# Changing a 93-residue minibinder against a bacterial deaminase

The target is a bacterial 2-iminobutanoate/2-iminopropanoate deaminase: MTSPQRVTHDPDWYEPYRISLAIKANGLIFVSGQAGIDERGRTVAPDFETQAHRAFQNVRTVLGGSLADVVKVTIMVTDMSHLDRIVELRSEYFAPPYPADTLVQVAGLAQPDWLIEIDAIAVDPHFGGASV

The starting binder is: MLTYELVKEGAFYIVIVRNENGNVVAFVEIPDFRKKKKLNAKINLLPQEKKEDGTVKIKIKTLTDYDDDKIKSEEDVLEYAKEKVVEFLKENR

Modelled complex:
């Protein structure tokens, strides 16, 4: 049994909201939902496309540079008209076998200008003293 | 001596930077010059020392001088990334 380990960055855009960017526990990494925000928590652009790319980028950053170990994602959008584009985005950021996925339209996200939020669960490649 | 590996993922080229021991010390995310998206380049510096509690803290900086008119090839991407790694390491030593 190992204690959970916090993932943080400098700057940490979620520390002011008392959220860890991610937690490593029991061989898994639980990534807090990432929006299309910069490292100071500011929304990068008003459009869906730019926010989506930045949200995927933020998940990659939180995981230390790779999406290859992601096994589950939840994608939250405020407008499901982007469904076909989201299917394409999955192939842009992931490779087969694709992560298990939930896609849902929500009434709103934590900030009113957020159009997409992505959380993820990944396998921790360093669990049990594996190489790095 | 640092080594540099270029990988393509999503809308980004990723330049992975390793030290002589093979450990990743930085990675640079550079928008794909063919996509013409309003995305910023970003550099991420991994710590050389592990904290007692196992916490990993990556230093992050958005690169505002990225110019997609001057970066037109994978070789250009790699050159830009190398320059930024040297600059950022000097700022954070």
């Amino acid at each position: 049994m190992t204690s959970p380990q916090r993932v943080t960055h400098d700057p940490d855009w979620y520390e002011p909201y008392r959220i860890s960017l991610a937690i490593k526990a029991n061989g898994l990494i639980f990534v807090s939902g990432q929006a299309g925000i910069d490292e100071r928590g500011r929304t990068v652009a008003p459009d869906f496309e730019t926010q989506a790319h930045r949200a995927f980028q933020n998940v990659r950053t939180v995981l230390g540079g790779s999406l290859a170990d992601v096994v589950k994602v939840t994608i939250m959008v405020t407008d499901m008209s982007h469904l076909d584009r989201i299917v394409e985005l999955r192939s842009e950021y992931f490779a087969p076998p694709y992560p298990a996925d939930t896609l849902v339209q929500v009434a709103g996200l934590a900030q009113p200008d957020w159009l997409i939020e992505i959380d993820a669960i990944a396998v921790d490649p360093h669990f049990g003293g594996a190489s790095v | 001596m640092l080594t540099y590996e270029l990988v393509k993922e999503g809308a980004f080229y990723i330049v992975i930077v390793r030290n002589e021991n093979g450990n990743v010390v930085a990675f640079v995310e550079i928008p794909d010059f063919r996509k013409k998206k309003k995305l910023n380049a970003k550099i991420n510096l991994l710590p050389q020392e592990k904290k007692e509690d196992g916490t990993v803290k990556i230093k992050i900086k958005t690169l505002t001088d990225y110019d997609d008119d001057k970066i037109k090839s994978e070789e250009d991407v790699l050159e830009y990334a190398k320059e930024k790694v040297v600059e950022f390491l000097k700022e954070n030593r």

The site includes a target strand running from Q5 to D10, helical surfaces around T50 to V62 and at E92 and Y93, and neighbouring loops. Every structure and binding effect here is computed, not measured.

Each round alters the current lead, the best design so far. Changed positions always belong to the binder.

## Round 1: G to A at position 10, F to N at 12, N to L at 44, K to Y at 57

G10 lies in a loop, and the others in strands 2, 4 and 5. The starting binder has no reliable placement on the target, so their partners are unknown.

These changes probably leave the binder binding less tightly. The variant cannot be placed either, so contacts offer no explanation. The starting design remains the current lead.

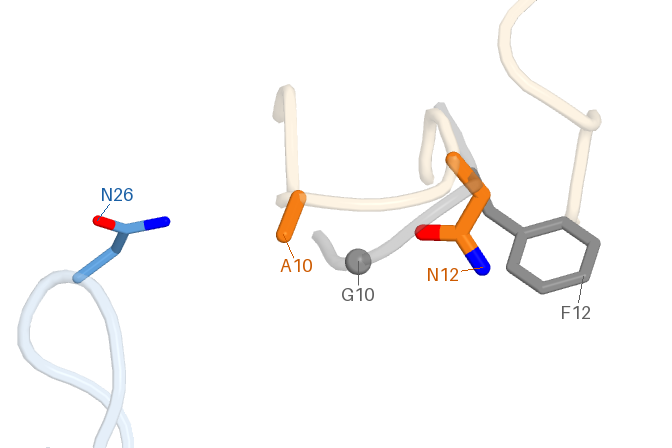
F to N at 12 and G to A at 10, overlaid near the target's N26, with old side chains gray, new ones orange and target residues blue. In every panel, a dashed line is a polar contact in that particular model; the text follows the consensus of the predictions, so the two can differ.

## Round 2: I to M at position 58

I58 sits in strand 5, with no assignable partners.

After this change, the binder is predicted to hold the target more tightly, and it becomes the current lead. M58 rests against the target's H9, T61 and G64, while its backbone hydrogen-bonds to H9 and the backbone of D10. Flexible, unbranched methionine may fit where isoleucine cannot, letting the strands pair.

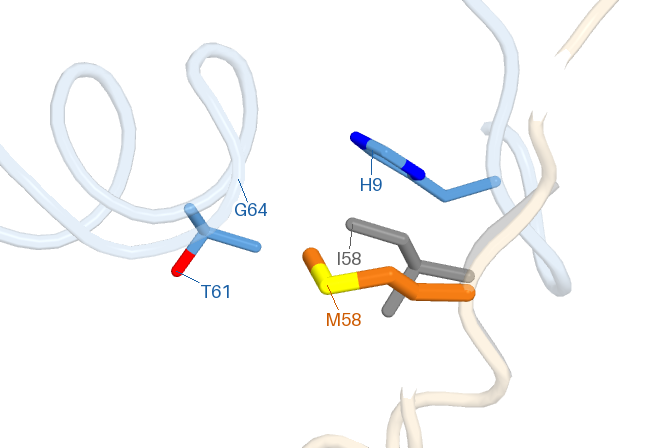
I to M at 58, with the target's H9, T61 and G64.

## Round 3: K to I at position 37, K to R at 38, K to R at 42

Loop residues K37 and K38 graze the target's H53 and T50, respectively. K42, in strand 4, lies against the target's Q57 and hydrogen-bonds to T61, close to the like-charged R54.

Predicted affinity improves greatly, and all three changes are carried forward. R42 keeps the lysine's contacts and adds a hydrogen bond to the target's N58. I37 and R38 make only light contact, while binder L39 gains the target's V44. Arginine's broad, hydrogen-donating tip plausibly helps, but its share cannot be separated here.

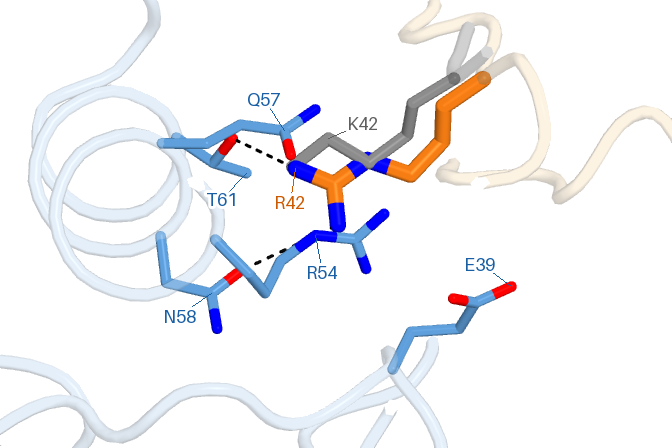
K to R at 42, with the target's E39, R54, Q57, N58 and T61.

## Round 4: E to M at position 9, I to Y at 60, T to K at 62

E9, in strand 1, forms a salt bridge with the target's R60 and contacts Y93. In strand 5, I60 meets the target's H9, W13 and T61 and pairs with the D10 backbone, while T62 hydrogen-bonds to the target's E39.

With these in place, the target is modelled as engaged far worse, so the current lead stays. M9 keeps its packing but loses the salt bridge. Y60 shifts toward the target's P11 and E39, and K62 trades hydrogen bonds for a salt bridge with E39. The lost polar contacts may outweigh the gains, though no single change is implicated.

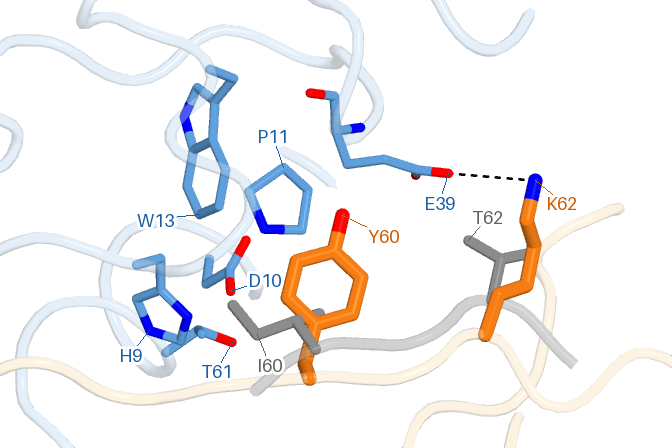
I to Y at 60 and T to K at 62, with the target's H9, D10, P11, W13, E39 and T61.

## Round 5: I to D at position 14

I14, in strand 2, leans on the target's R60.

The computed effect on binding is neutral, and I14 stays. D14 forms a salt bridge with that arginine, which perhaps only repays the lost packing and the cost of stripping water from a charge.

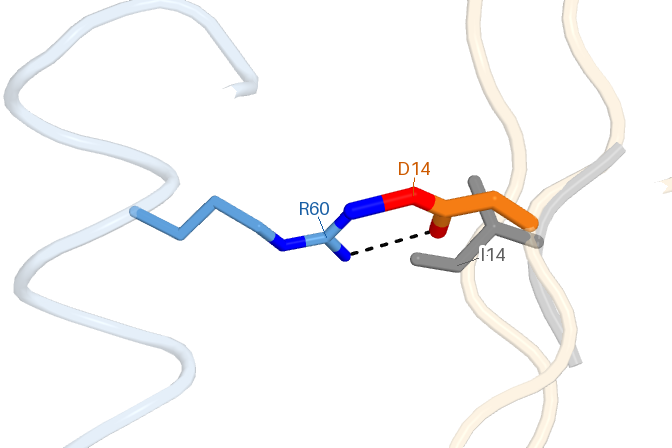
I to D at 14, with the target's R60.

## Round 6: G to K at position 10, P to I at 31, N to V at 44, T to K at 55

G10 makes a backbone hydrogen bond with the target's E92. P31, in strand 3, has no consistent partner. N44 brushes the target's T61, and loop residue T55 brushes Q5, R6 and K24.

These changes probably leave the binder binding far less tightly, and are dropped. No dependable placement remains. Glycine allows backbone shapes that other residues resist, so K10 may distort its loop; K55 also brings positive charge toward a positive patch.

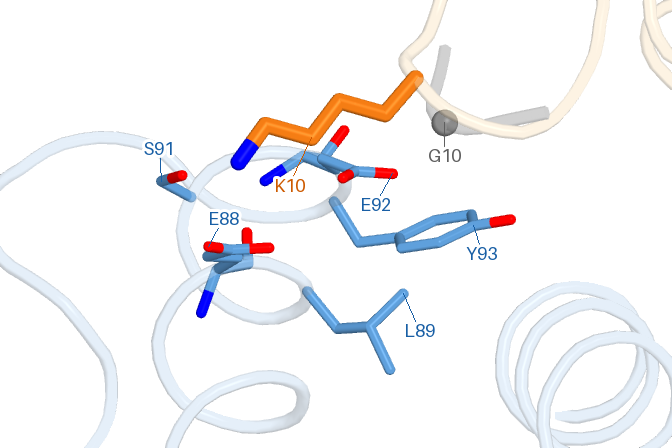
G to K at 10, overlaid beside the target's E88, L89, S91, E92 and Y93.

## Round 7: I to T at position 37, R to A at 42, D to T at 53

I37 skims the target's T50 and H53, and loop residue D53 skims Q5, K24 and H126. R42 hydrogen-bonds to the target's N58 and T61 and lies along Q57.

After these changes, the predicted hold is far looser, and the current lead stands. T37 and T53 touch little, and A42 only grazes the target's Q57. Losing the arginine's hydrogen bonds is the likeliest cause, though it is not isolated.

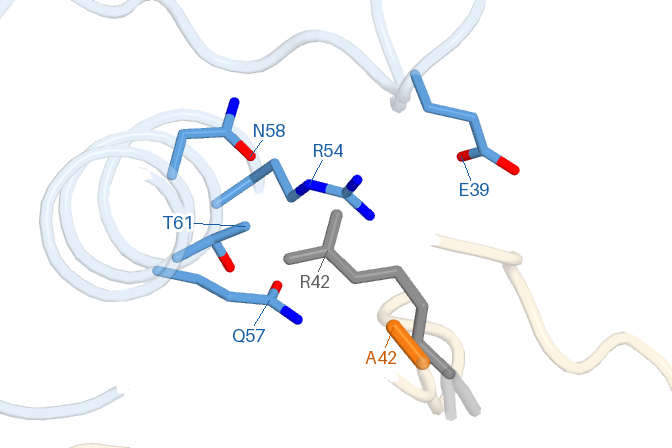
R to A at 42, with the target's E39, R54, Q57, N58 and T61.

## Round 8: G to M at position 10, N to G at 44, D to S at 53, T to A at 55

G10 bonds to the backbone of the target's E92; the other three sit at the fringe of the interface.

Predicted affinity falls sharply, and nothing is kept. Again the binder cannot be placed reliably. Every replacement of G10 has accompanied a loss, but position 44 changed each time too, and glycine there could destabilize strand 4.

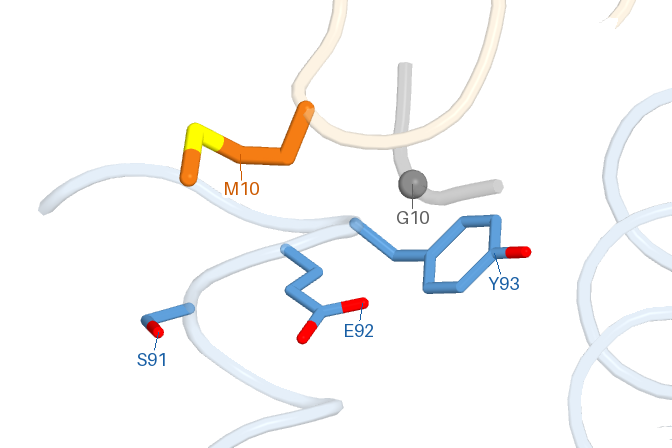
G to M at 10, with the target's S91, E92 and Y93.

## Round 9: A to L at position 11, L to V at 39, D to Y at 53, K to N at 57

Loop residue A11 nestles against the target's H53, with a backbone hydrogen bond to Y93. L39, also in a loop, meets the target's V44 and T50. K57 lies on the target's T8 and H9, while D53 is peripheral.

With these in place, modelled engagement is far worse, so the current lead stays. The variant has no trustworthy placement. Leucine might crowd position 11, and valine might fall short at 39, but neither idea is tested alone.

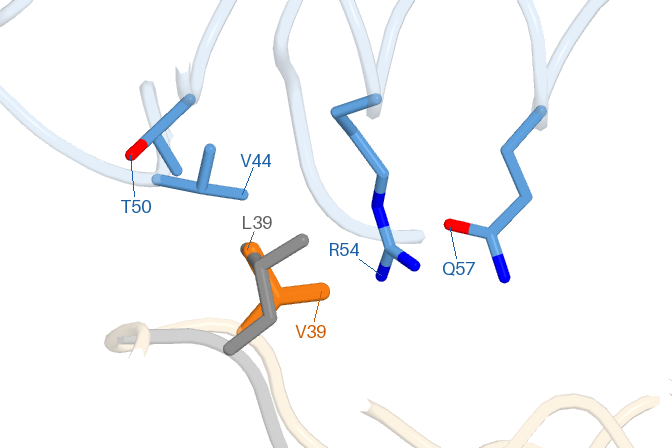
L to V at 39, with the target's V44, T50, R54 and Q57.

## Round 10: R to Y at position 42

R42 links the target's N58 and T61 and rests on Q57, with the positive R54 nearby.

The predicted effect is strongly negative, and R42 stays. Y42 lies against the target's R54 and Q57 but bonds to neither N58 nor T61. This lone change suggests that those hydrogen bonds matter more than relieving the charge repulsion.

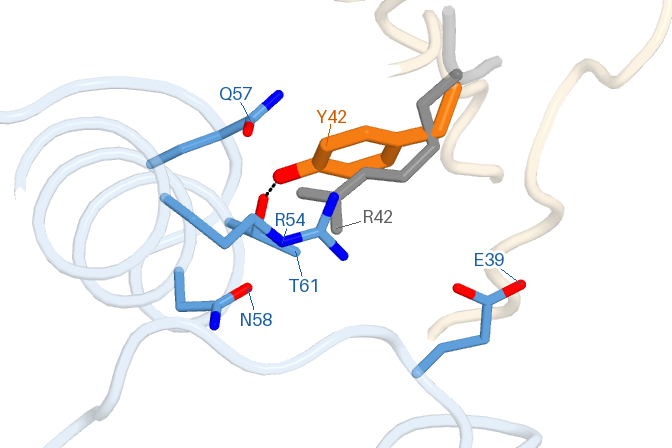
R to Y at 42, with the target's E39, R54, Q57, N58 and T61.

## Round 11: A to H at position 11, T to E at 55, K to Y at 57

A11 contacts the target's H53 and Y93, T55 lightly touches its Q5, R6 and K24, and K57 covers its T8 and H9.

These changes probably leave the binder binding much less tightly, and are discarded. H11 hydrogen-bonds to the target's H53 and E92 but loses the backbone bond to Y93. E55 forms a salt bridge with the target's R6, and Y57 lies on T8 and D10. Extra bulk at 11 may displace the loop despite the new bonds.

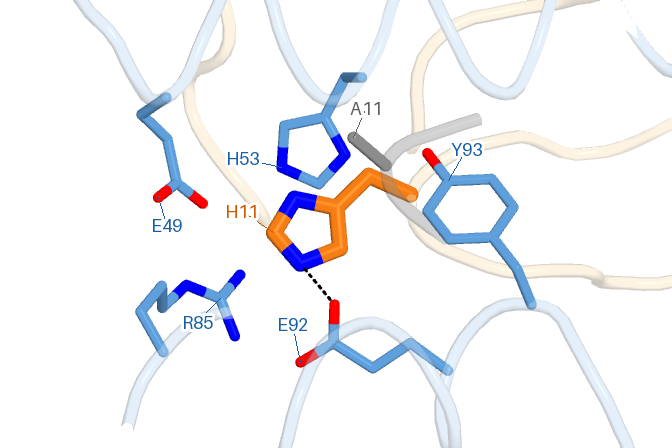
A to H at 11, with the target's E49, H53, R85, E92 and Y93.

## Round 12: K to N at position 59

K59, in strand 5, only brushes the target's D10.

After this change, the binder is expected to hold more loosely, so K59 stays. N59 has no regular partner, and neighbouring M58 loses its backbone bonds to the target's H9 and D10. Asparagine favors strands less than lysine does and may weaken the pairing; it also removes a charge complementary to D10.

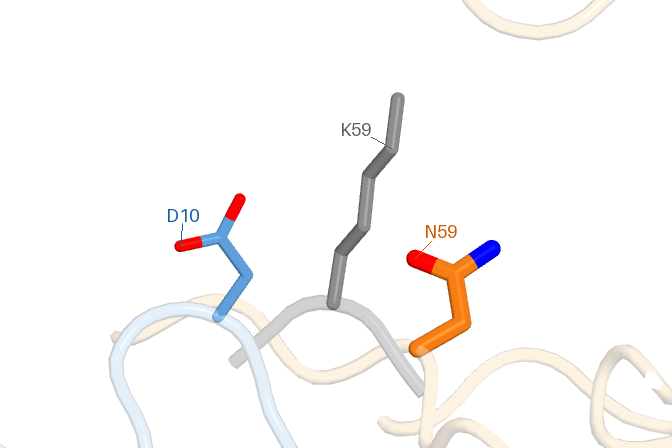
K to N at 59, with the target's D10.

## Round 13: F to N at position 27, T to E at 55, I to Y at 60

F27, in strand 3, covers the target's G64 and G65. T55 sits near the target's R6, and I60 meets its H9, D10, W13 and T61.

Predicted affinity is about retained, and the current lead is unchanged. N27 scarcely reaches the glycines, while E55 again forms a salt bridge with the target's R6. Y60 adds contact with the target's E39 but loses the D10 backbone bond. Gains may cancel losses. The result also suggests that Y60 and E55 do not by themselves explain rounds 4 and 11.

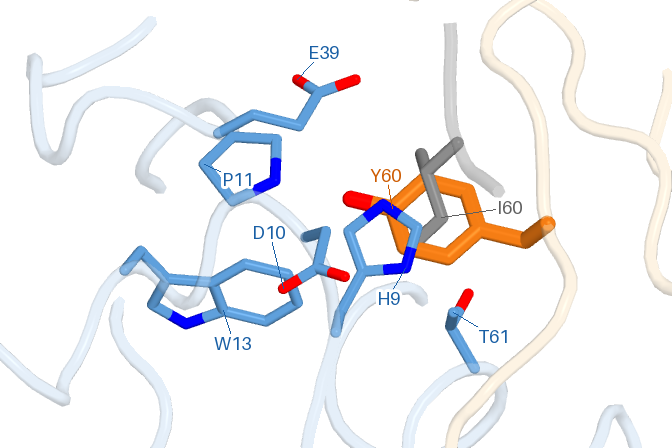
I to Y at 60, with the target's H9, D10, P11, W13, E39 and T61.

## Round 14: A to M at position 11, E to D at 29, L to M at 39, R to E at 42

E29, in strand 3, hydrogen-bonds to the target's Q57 and forms a salt bridge with R60. A11 meets the target's H53 and Y93, L39 its V44 and T50, and R42 its Q57, N58 and T61.

With these in place, computed engagement is far worse, and none is kept. D29 preserves the polar contacts, M11 loses the target's Y93, and M39 swaps V44 for R54. E42 forms a salt bridge with the target's R54 but approaches the negative E39 and abandons N58 and T61. The losses at 11 and 42 fit earlier rounds and are the likelier causes.

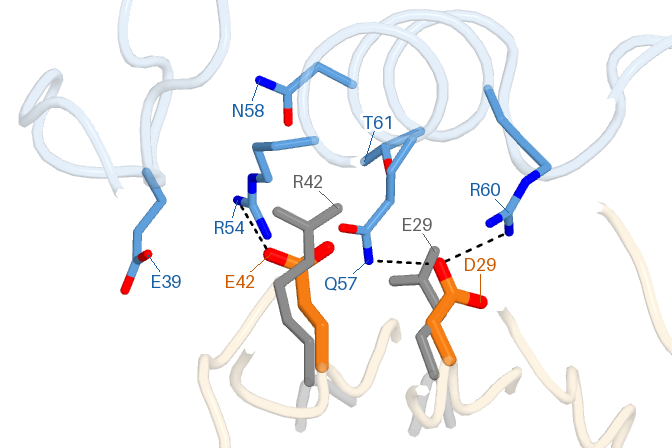
R to E at 42 and E to D at 29, with the target's E39, R54, Q57, N58, R60 and T61.

## Round 15: I to N at position 16, N to P at 40, L to V at 46, K to P at 50

I16 in strand 2, L46 in strand 4 and loop residue K50 have no lasting target contacts. Loop residue N40 grazes the target's R54.

The predicted effect is positive, and this variant becomes the current lead. The new residues only skim the target: N16 at G65, P40 at R54, V46 at G64 and V132, and P50 at Q5 and V132. These contacts explain little, though prolines may stiffen the loops.

Elsewhere, binder F27 and E29 gain the target's T61, while M58 loses T61 and its backbone bond to H9. The same shifts occurred in rounds 10 and 11, so they are poor guides to the outcome.

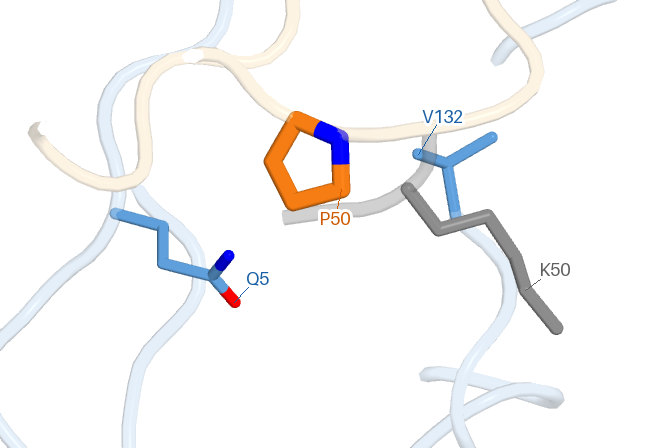
K to P at 50, overlaid beside the target's Q5 and V132.

## Round 16: V to I at position 24

V24 lies in a loop without a steady target partner.

This change probably leaves the binder binding just as tightly, and V24 stays. I24 just reaches the target's G64, apparently too slight a contact to matter.

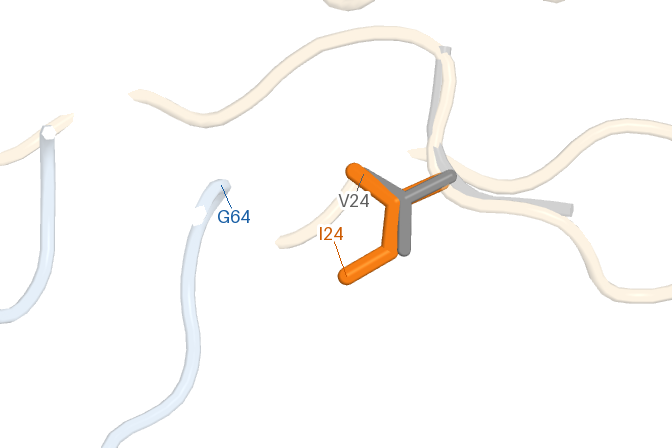
V to I at 24, with the target's G64.

## Round 17: I to M at position 60

I60 now rests on the target's P11 and W13 and pairs with the D10 backbone.

After this change, the predicted hold is about as tight, and I60 stays. M60 keeps the target's D10 and W13 and exchanges P11 for E39, while binder F12 loses the target's Y93. This position seems to accept several large hydrophobic shapes.

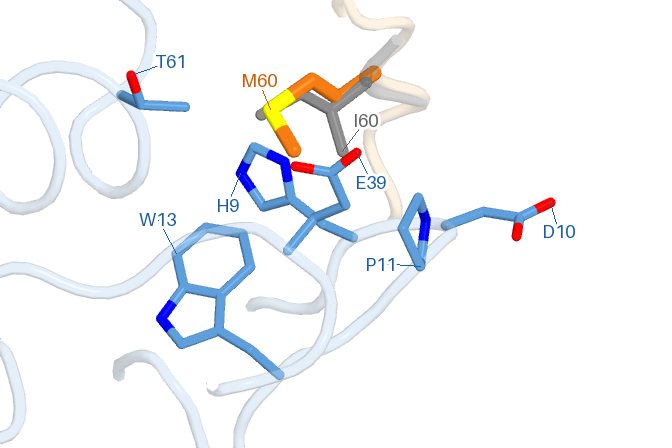
I to M at 60, with the target's H9, D10, P11, W13, E39 and T61.

## Round 18: I to V at position 14

I14 lies against the target's R60.

Predicted affinity is essentially retained, and I14 stays. V14 makes the same contact. Together with round 5, this suggests a tolerant position.

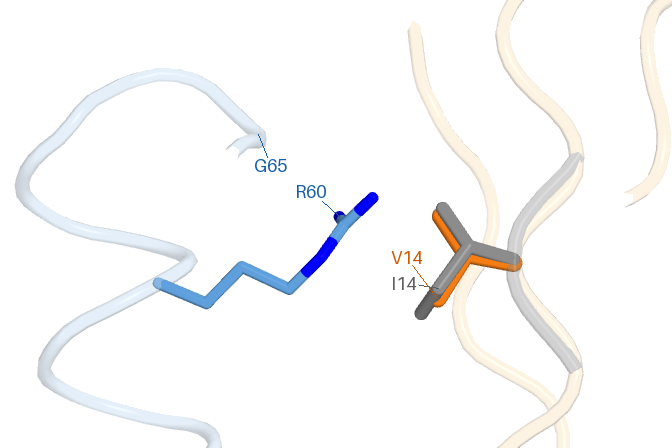
I to V at 14, with the target's R60 and G65.

## The final design

The overall best is the round 15 design, which carries N16, I37, R38, P40, R42, V46, P50 and M58. It is predicted to bind far better than the start, with a confidently modelled interface.

Its sequence is: MLTYELVKEGAFYIVNVRNENGNVVAFVEIPDFRKKIRLPARINLVPQEPKEDGTVKMKIKTLTDYDDDKIKSEEDVLEYAKEKVVEFLKENR

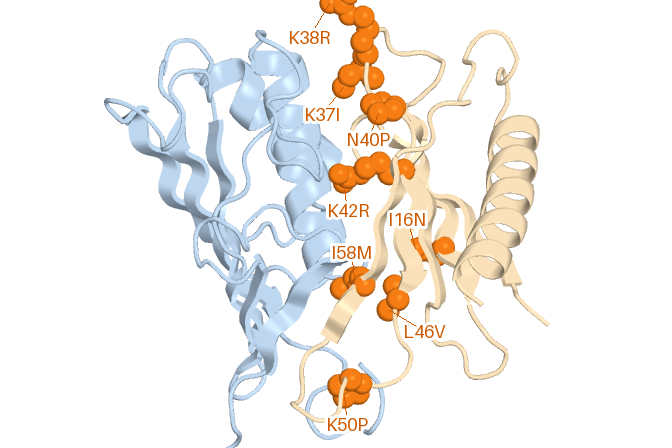
The whole final complex, with the target pale blue, the binder pale orange and side chains that differ from the start as orange spheres.

## What this target wants from a binder

The predictions favor a paired strand, with binder V56, M58 and I60 bonding to the backbone of the target's R6, T8 and D10. They prefer methionine to isoleucine at 58 and lysine to asparagine at 59, while 60 accepts isoleucine or methionine. Binder T62 follows, hydrogen-bonding to the target's E39.

Against the helices, they favor arginine at 42, reaching the target's N58 and T61 despite the nearby R54. Acidic binder residues E9 and E29 meet the target's R60, and hydrophobic F12, F27, I37 and L39 supply packing, although none of these is tested alone. Small G10 and A11 appear suited to the loop beside the target's E92 and Y93, again on evidence from combined changes. Positions 14 and 24 tolerate the replacements tried.

The predictions argue against enlarging 10 or 11, weakening strand 5, or giving up R42's hydrogen bonds for aromatic packing or a salt bridge.